Student: The target is a surface-adhesin protein from Pasteurellaceae, and the binder is an antibody Fv.

The target sequence is: MKKTIVIFTALLLAACTNPSATQTTSAKKADVQSQQEVPITPPKDTQNGFLQLMPGIFYYVDMDSIWVDNQDKRLIHFDAVINLDKGLYVFKEYPTLFAKSMRQYKILNCENFHFTHVRSDFYADFWGDGIRTAPKRQSQHTITLQPQSSLYILGQVMCANMYRRK

The starting design is: VH: QVQLVQSGAEVKKPGASVKVSCKASGYTSLFMFIHWVRQAPGQGLEWMGRIFGLFDFIKYAPRLQDRVTMTRDTSTSTVYMELSSLRSEDTAVYYCARRTGNDPDGFAVWGQGTTVTVSS VL: DVVMTQSPLSLPVTLGQPASISCKSSQSLLNTYRDHDLNWFQQRPGQSPRRLIYKVSKRDSGVPDRFSGSGSGTDFTLKISRVEAEDVGVYYCMQELQRHVTFGQGTRLEIK

Folding the sequences together gives this model.
């Protein structure tokens, strides 16, 4: 979305006249992947079992992916799914196949309400389905979400509802 | 403790409908998927579909989608499976089972089963 | 749909001897967590299914260590190192990789 790209660029603009330098780790990673792109149209209707986080944005939570960590009961795992509007040629064994979606594996800590991005995978079908491959580079990091965001509110619902009664 | 408690046995005529209930206890809410599985006498397990307890996230097995309806009542922590246009081959034990994403407790909790007999 | 194929469908075994049950899937069961969504269930006569093994090889609480699971990709095996009389029943593999759950046909274990 142009607005999202402009927001990121504007934040980087406050930093310097070198438009790519500070944000380049994420942007370089995205640019390397996006250089082999095909325009595609994501489904407009949300598939059953997915929760769209904002209208008009192809970013979802797979509600079937939510679970409480076996060893640390403060942690809730879930998958965010991105339906791509640009197909990516990332499958070595299938060079004409392109990714249509990604899954992002997230962890919510219900004690301090921090969200951690663990890793991502590319998928050949929309909704994080089909043939899978990992990106060449992965990083784990904690994401701070603003209160009142849809994902933050979903996190509150998960933390209130995923546990047994005392 | 976590339990799924199902309604009692039913005897039905061909062409009727049956509605089986599954009440979840031991959790604060139905923030979970409940799956329905049936087993005809001497046969294997057949997945019928699943429903999320808090939202209309419902998926039916393709072979049954024209005859099965799943609903919920959040106030009683209960989900329902209704099978219409019953035939003799629908005679089976009907189970509900809990799933919570990819965690190790998924499909570890099953209801006791509900026997539905369809006889002319 | 993911098709789950078990073999054998009937498994007569002498008490105290090992048993082995194969389950093959029509596509890889590797999930987003680098695990395989493959489960094994035991159903004793007249009872609800009981999960024995989840994620290929992890035993449920209270499951004897004579039960073990192995495999990866599309090929999976349940082994019982020493069959006991209480092991009589039907064993099912099950995949839950996608929102579409499927079971194998079942393997009936009987004592010779």

What is the site like?

Tutor: It combines loops, strands and a helix. Initially, heavy F31 lies against the target's hydrophobic M63, I66, V157, M158 and M162, while heavy R99 pairs with target D64. Numbering is sequential along each chain, without an antibody scheme, and residues not marked heavy or light belong to the target. Every structure and effect here comes from computational prediction rather than measurement.

Student: The first step is heavy Y27→W + heavy D103→I + light Q98→H. Is the effect on affinity positive, negative, or null?

Tutor: Strongly negative, as predicted. Beforehand, heavy Y27 rests against R164, heavy D103 grazes W67, and light Q98 brushes D129 and G130. The variant cannot be placed reliably, so no single substitution can be blamed.

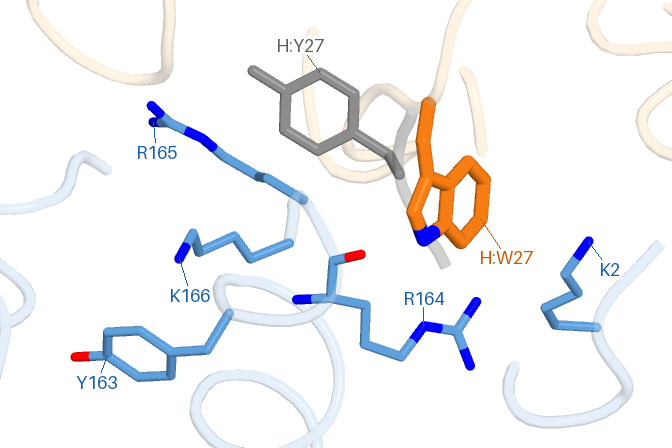
Heavy Y27→W near target Y163, R164 and R165, with the old side chain gray, the new one orange and target residues blue. The close-ups each come from a single predicted structure, whose polar contacts are dashed; the text goes by what most predictions agree on, which may be fewer bonds.

Student: What's the likely effect of heavy G101→P?

Tutor: A predicted loss in binding. The glycine only skims W67, and the variant has no dependable pose. Proline restricts the backbone, perhaps unsuitably for this version of CDR-H3. The starting design remains the current lead.

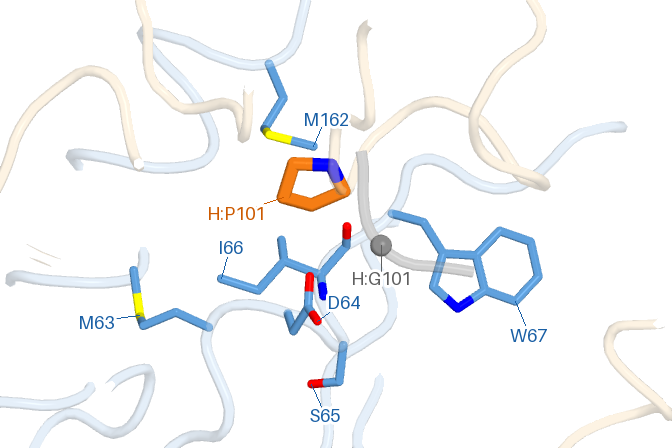
Heavy G101→P overlaid near target S65, I66 and W67.

Student: What is the net effect of heavy F31→K?

Tutor: A large net loss in predicted binding. The phenylalanine covers M63, I66 and the helix residues V157, M158, N161 and M162. Lysine yields no trustworthy pose, plausibly because burying a charge in that mostly hydrophobic patch is costly.

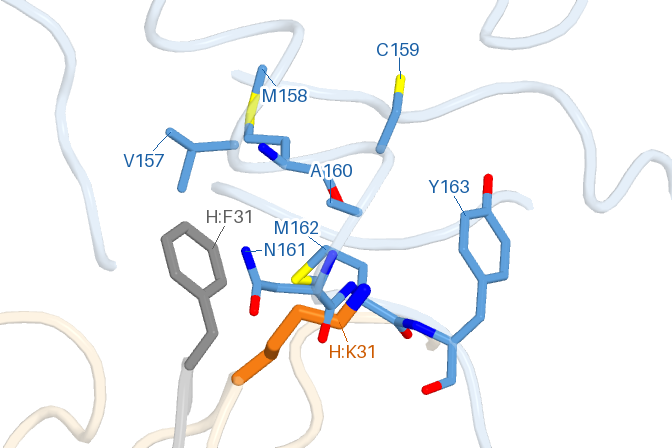
Heavy F31→K overlaid near target V157, M158, N161 and M162.

Student: Is heavy N102→D harmful or helpful to the complex?

Tutor: Helpful in the model, and it becomes the current lead. The asparagine hardly reaches W67, whereas aspartate lies against V68 and forms a salt bridge with K73. Adding a complementary charge at similar size probably explains the gain. Elsewhere, heavy F52 meets M63, heavy R99 hydrogen-bonds to the I66 backbone, and light Y33 trades its W67 hydrogen bond for packing against R103. Light T32 lets go of Y105 and R119.

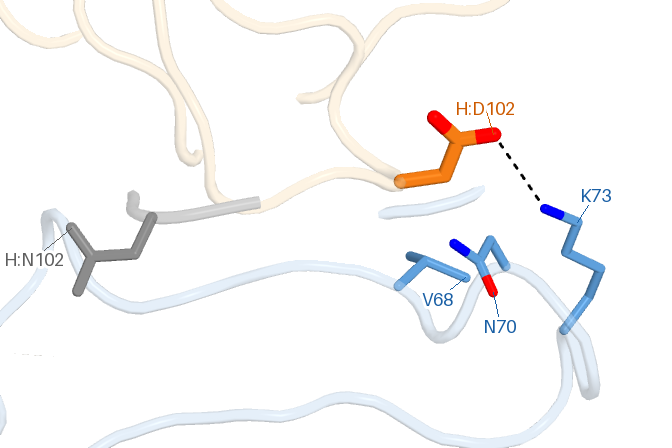
Heavy N102→D overlaid near target V68, N70 and K73.

Student: Does heavy M32→L improve recognition of the target?

Tutor: No, predicted recognition worsens. Methionine lightly touches I66, and leucine keeps no consistent target contact. So small a contact change doesn't really explain the loss.

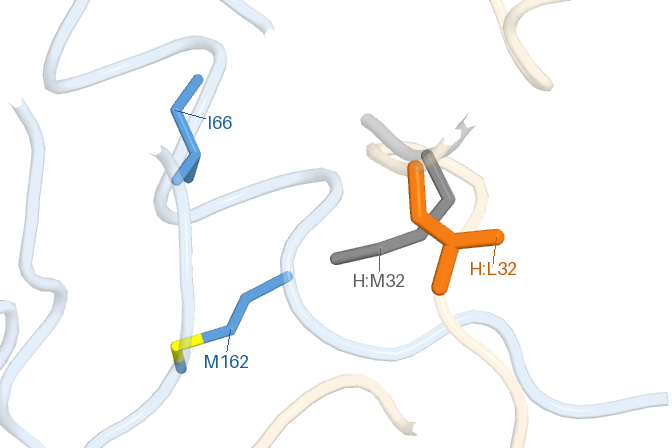
Heavy M32→L near target I66 and M162.

Student: Is the effect of heavy F52→L + heavy L54→I + heavy F57→Y positive, negative, or null?

Tutor: Strongly negative for computed affinity. Heavy F52 sits against M63, which leucine scarcely reaches. Heavy 54 exchanges a glancing contact with V157 for one with N161, and heavy Y57 retains G49, F50 and M63. Weaker packing around M63 may be responsible, but no substitution is isolated.

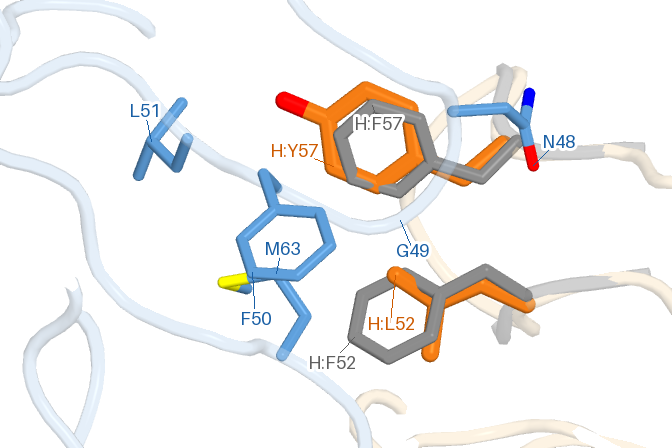
Heavy F57→Y + heavy F52→L near target G49, F50 and M63.

Student: What's the likely effect of heavy T28→A + heavy F31→L + heavy F57→M?

Tutor: An expected gain in binding, and all three carry forward. The backbone hydrogen bond at heavy 28 moves from R164 to M162. Heavy L31 covers less than phenylalanine but keeps I66, M158 and N161. Heavy M57 holds G49 and M63 while swapping F50 for L51. In addition, heavy F33 gains packing with M63, heavy L54 with N161, and light Y33 makes a backbone hydrogen bond to D129. Less bulky hydrophobic side chains may let the surfaces settle together, though the credit belongs to the set.

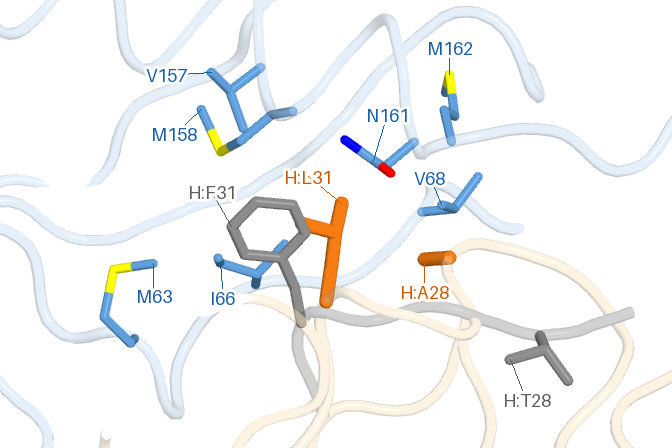
Heavy F31→L + heavy T28→A near target I66, M158, N161 and M162.

Student: What is the net effect when the current lead takes light R99→N?

Tutor: A large net loss in modelled binding. Arginine lies along F50, while the shorter asparagine merely brushes Q47 and N48. The pose shifts, separating heavy L30 from N161 and breaking both the heavy G101 hydrogen bond to V68 and the heavy D102 salt bridge to K73. This suggests the arginine helps orient the whole Fv.

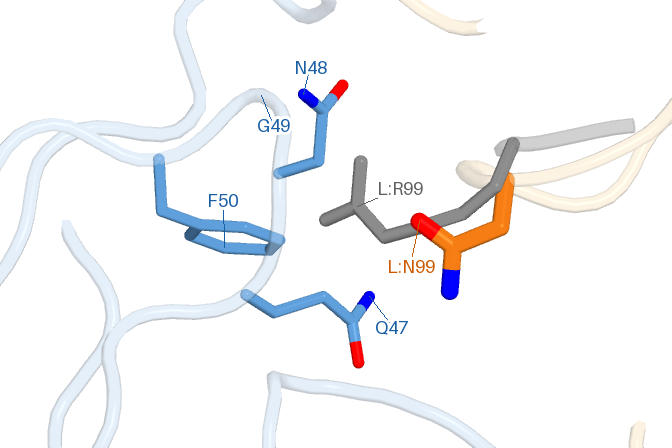
Light R99→N near target Q47, N48 and F50.

Student: Is light N31→Q harmful or helpful?

Tutor: Neither; it is predicted to be roughly neutral. Glutamine keeps the I131 contact and adds packing and a backbone hydrogen bond with G130. The extra contacts bring no evident benefit, so the current lead keeps asparagine.

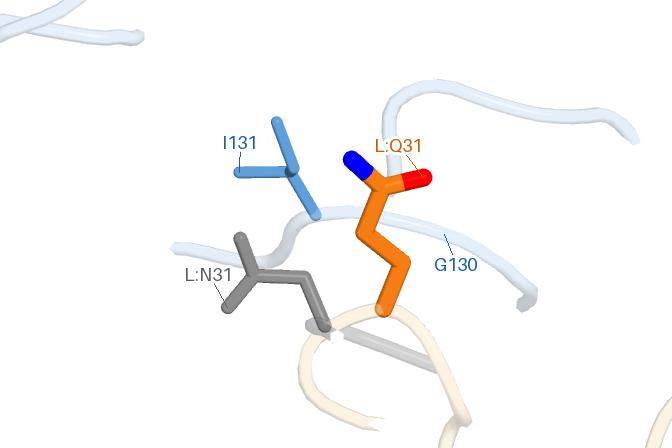
Light N31→Q near target G130 and I131.

Student: Does heavy A28→Y + heavy L31→H + light R99→Q improve recognition?

Tutor: No, modelled recognition worsens sharply, with no reliable pose. In the current lead, heavy A28 bonds to the M162 backbone, heavy L31 occupies the hydrophobic patch, and light R99 meets F50. A more polar heavy 31 and a shorter light 99 both echo earlier losses, but their shares cannot be separated.

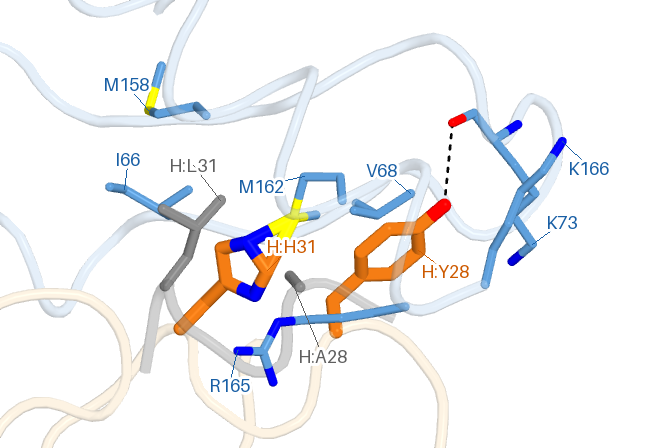
Heavy L31→H + heavy A28→Y near target I66, V68, M158 and M162.

Student: Is heavy Y27→L + heavy F33→N + heavy R50→L positive, negative, or null for affinity?

Tutor: Predicted to be strongly negative. Heavy Y27 lies against K73 and Y163, and heavy F33 against M63 and D64. Heavy R50 hydrogen-bonds to N48 and forms a salt bridge with D64. The new contacts are uncertain, but removing both rings and the charge plausibly undermines packing and charge pairing together.

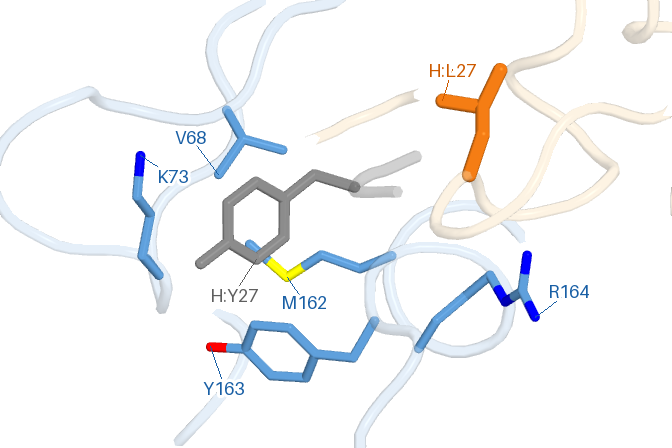
Heavy Y27→L overlaid near target K73, Y163 and R164.

Student: What's the likely effect of heavy Y27→D + heavy L30→S + heavy F33→Y?

Tutor: A large predicted loss, with no convincing placement. Each substitution adds polarity where the current lead packs: heavy 27 at K73 and Y163, heavy 30 at N161, and heavy 33 at M63 and D64. Those polar groups may be costly to bury, though any of them could dominate.

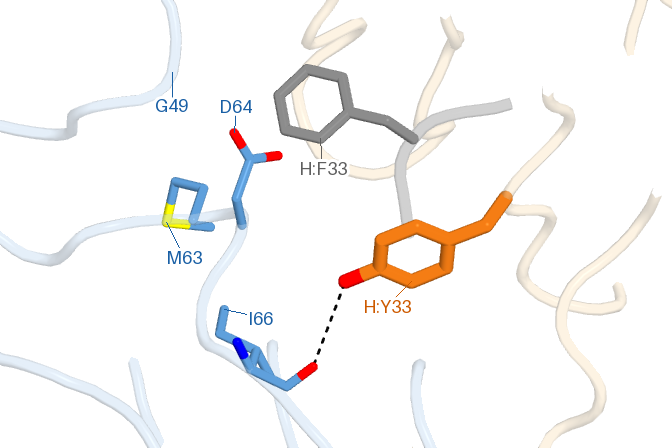
Heavy F33→Y near target M63, D64 and I66.

Student: What is the net effect of heavy R50→F + heavy R99→G + light T32→D?

Tutor: A large net loss in computed binding, with the pose unresolved. Both heavy arginines form salt bridges with D64, which neither replacement can do. Light T32 grazes D129, so aspartate there might add repulsion. Poorer charge matching is a reasonable inference for the group.

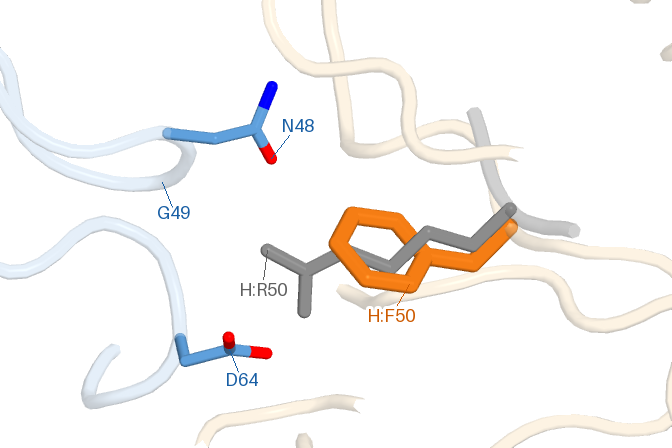
Heavy R50→F overlaid near target N48, G49 and D64.

Student: Is heavy Y27→M + heavy R50→D + heavy L54→I harmful or helpful?

Tutor: Very harmful, by prediction. It removes the ring beside K73 and Y163, reshapes the side chain against N161, and puts an acid where arginine pairs with D64. Repulsion from D64 is plausible, but there is no dependable pose to check.

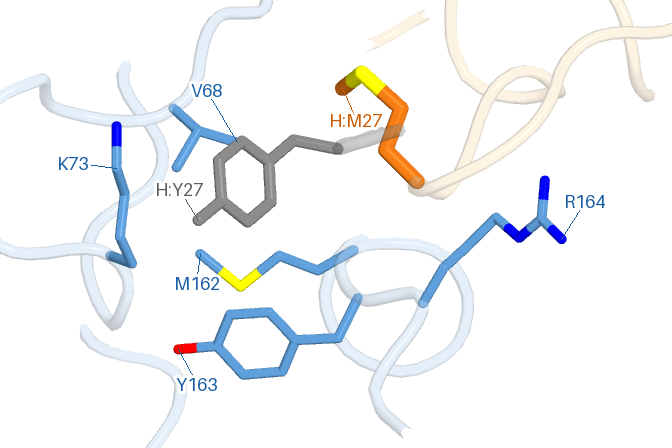
Heavy Y27→M overlaid near target K73, Y163 and R164.

Student: Does heavy G101→P, now made in the current lead, improve recognition?

Tutor: Yes, predicted recognition improves, and the substitution stays. Here glycine already makes a backbone hydrogen bond with V68, and proline preserves it. Heavy S29 gains a hydrogen bond to the N161 backbone and heavy L31 reaches M162, while heavy A28 loses its M162 bond and heavy R99 its D64 salt bridge. Proline may stiffen a loop that is now suitably seated, whereas in the starting design, without the V68 bond, it may have enforced an unhelpful shape.

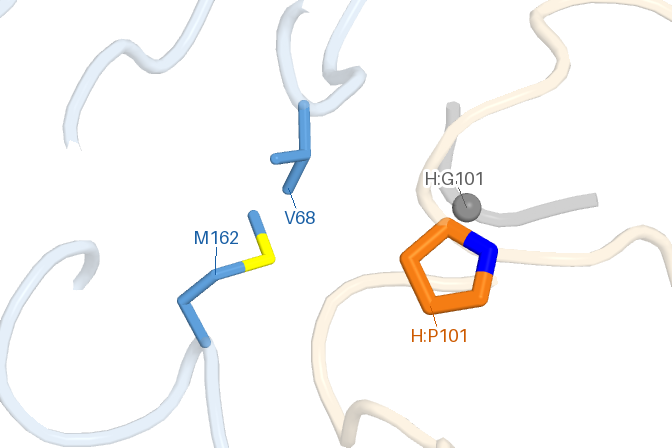
Heavy G101→P near target V68 and M162.

Student: Which design is best overall?

Tutor: That one, carrying heavy T28→A + heavy F31→L + heavy F57→M + heavy G101→P + heavy N102→D. Its predicted binding is far better than the starting design's, and its interface is modelled with confidence.

Its sequence is: VH: QVQLVQSGAEVKKPGASVKVSCKASGYASLLMFIHWVRQAPGQGLEWMGRIFGLFDMIKYAPRLQDRVTMTRDTSTSTVYMELSSLRSEDTAVYYCARRTPDDPDGFAVWGQGTTVTVSS VL: DVVMTQSPLSLPVTLGQPASISCKSSQSLLNTYRDHDLNWFQQRPGQSPRRLIYKVSKRDSGVPDRFSGSGSGTDFTLKISRVEAEDVGVYYCMQELQRHVTFGQGTRLEIK

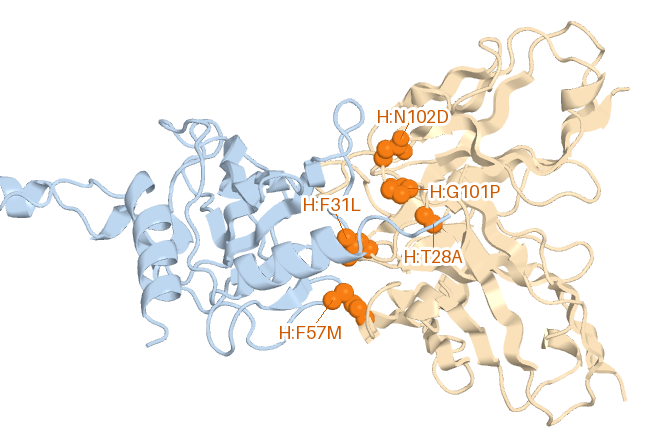
The whole final complex, with the target pale blue, the binder pale orange and side chains that differ from the start as orange spheres.

Student: What does this target want from a binder?

Tutor: The predictions favor hydrophobic cover over M63, I66 and the helix: leucine at heavy 31, with heavy F33, F52, F55 and M57 around M63. They also favor matched charges, with aspartate at heavy 102 for K73, arginine at heavy 50 for D64, and arginine at light 99 lying along F50 to reach D62 and D64. Proline at heavy 101 appears useful once the loop's backbone meets V68.

They disfavor lysine at heavy 31, leucine at heavy 32 and a shorter, neutral side chain at light 99. Less certainly, because those substitutions come in groups, they argue against replacing the aromatics at heavy 27, 33 and 52 or removing the positive charges facing D64.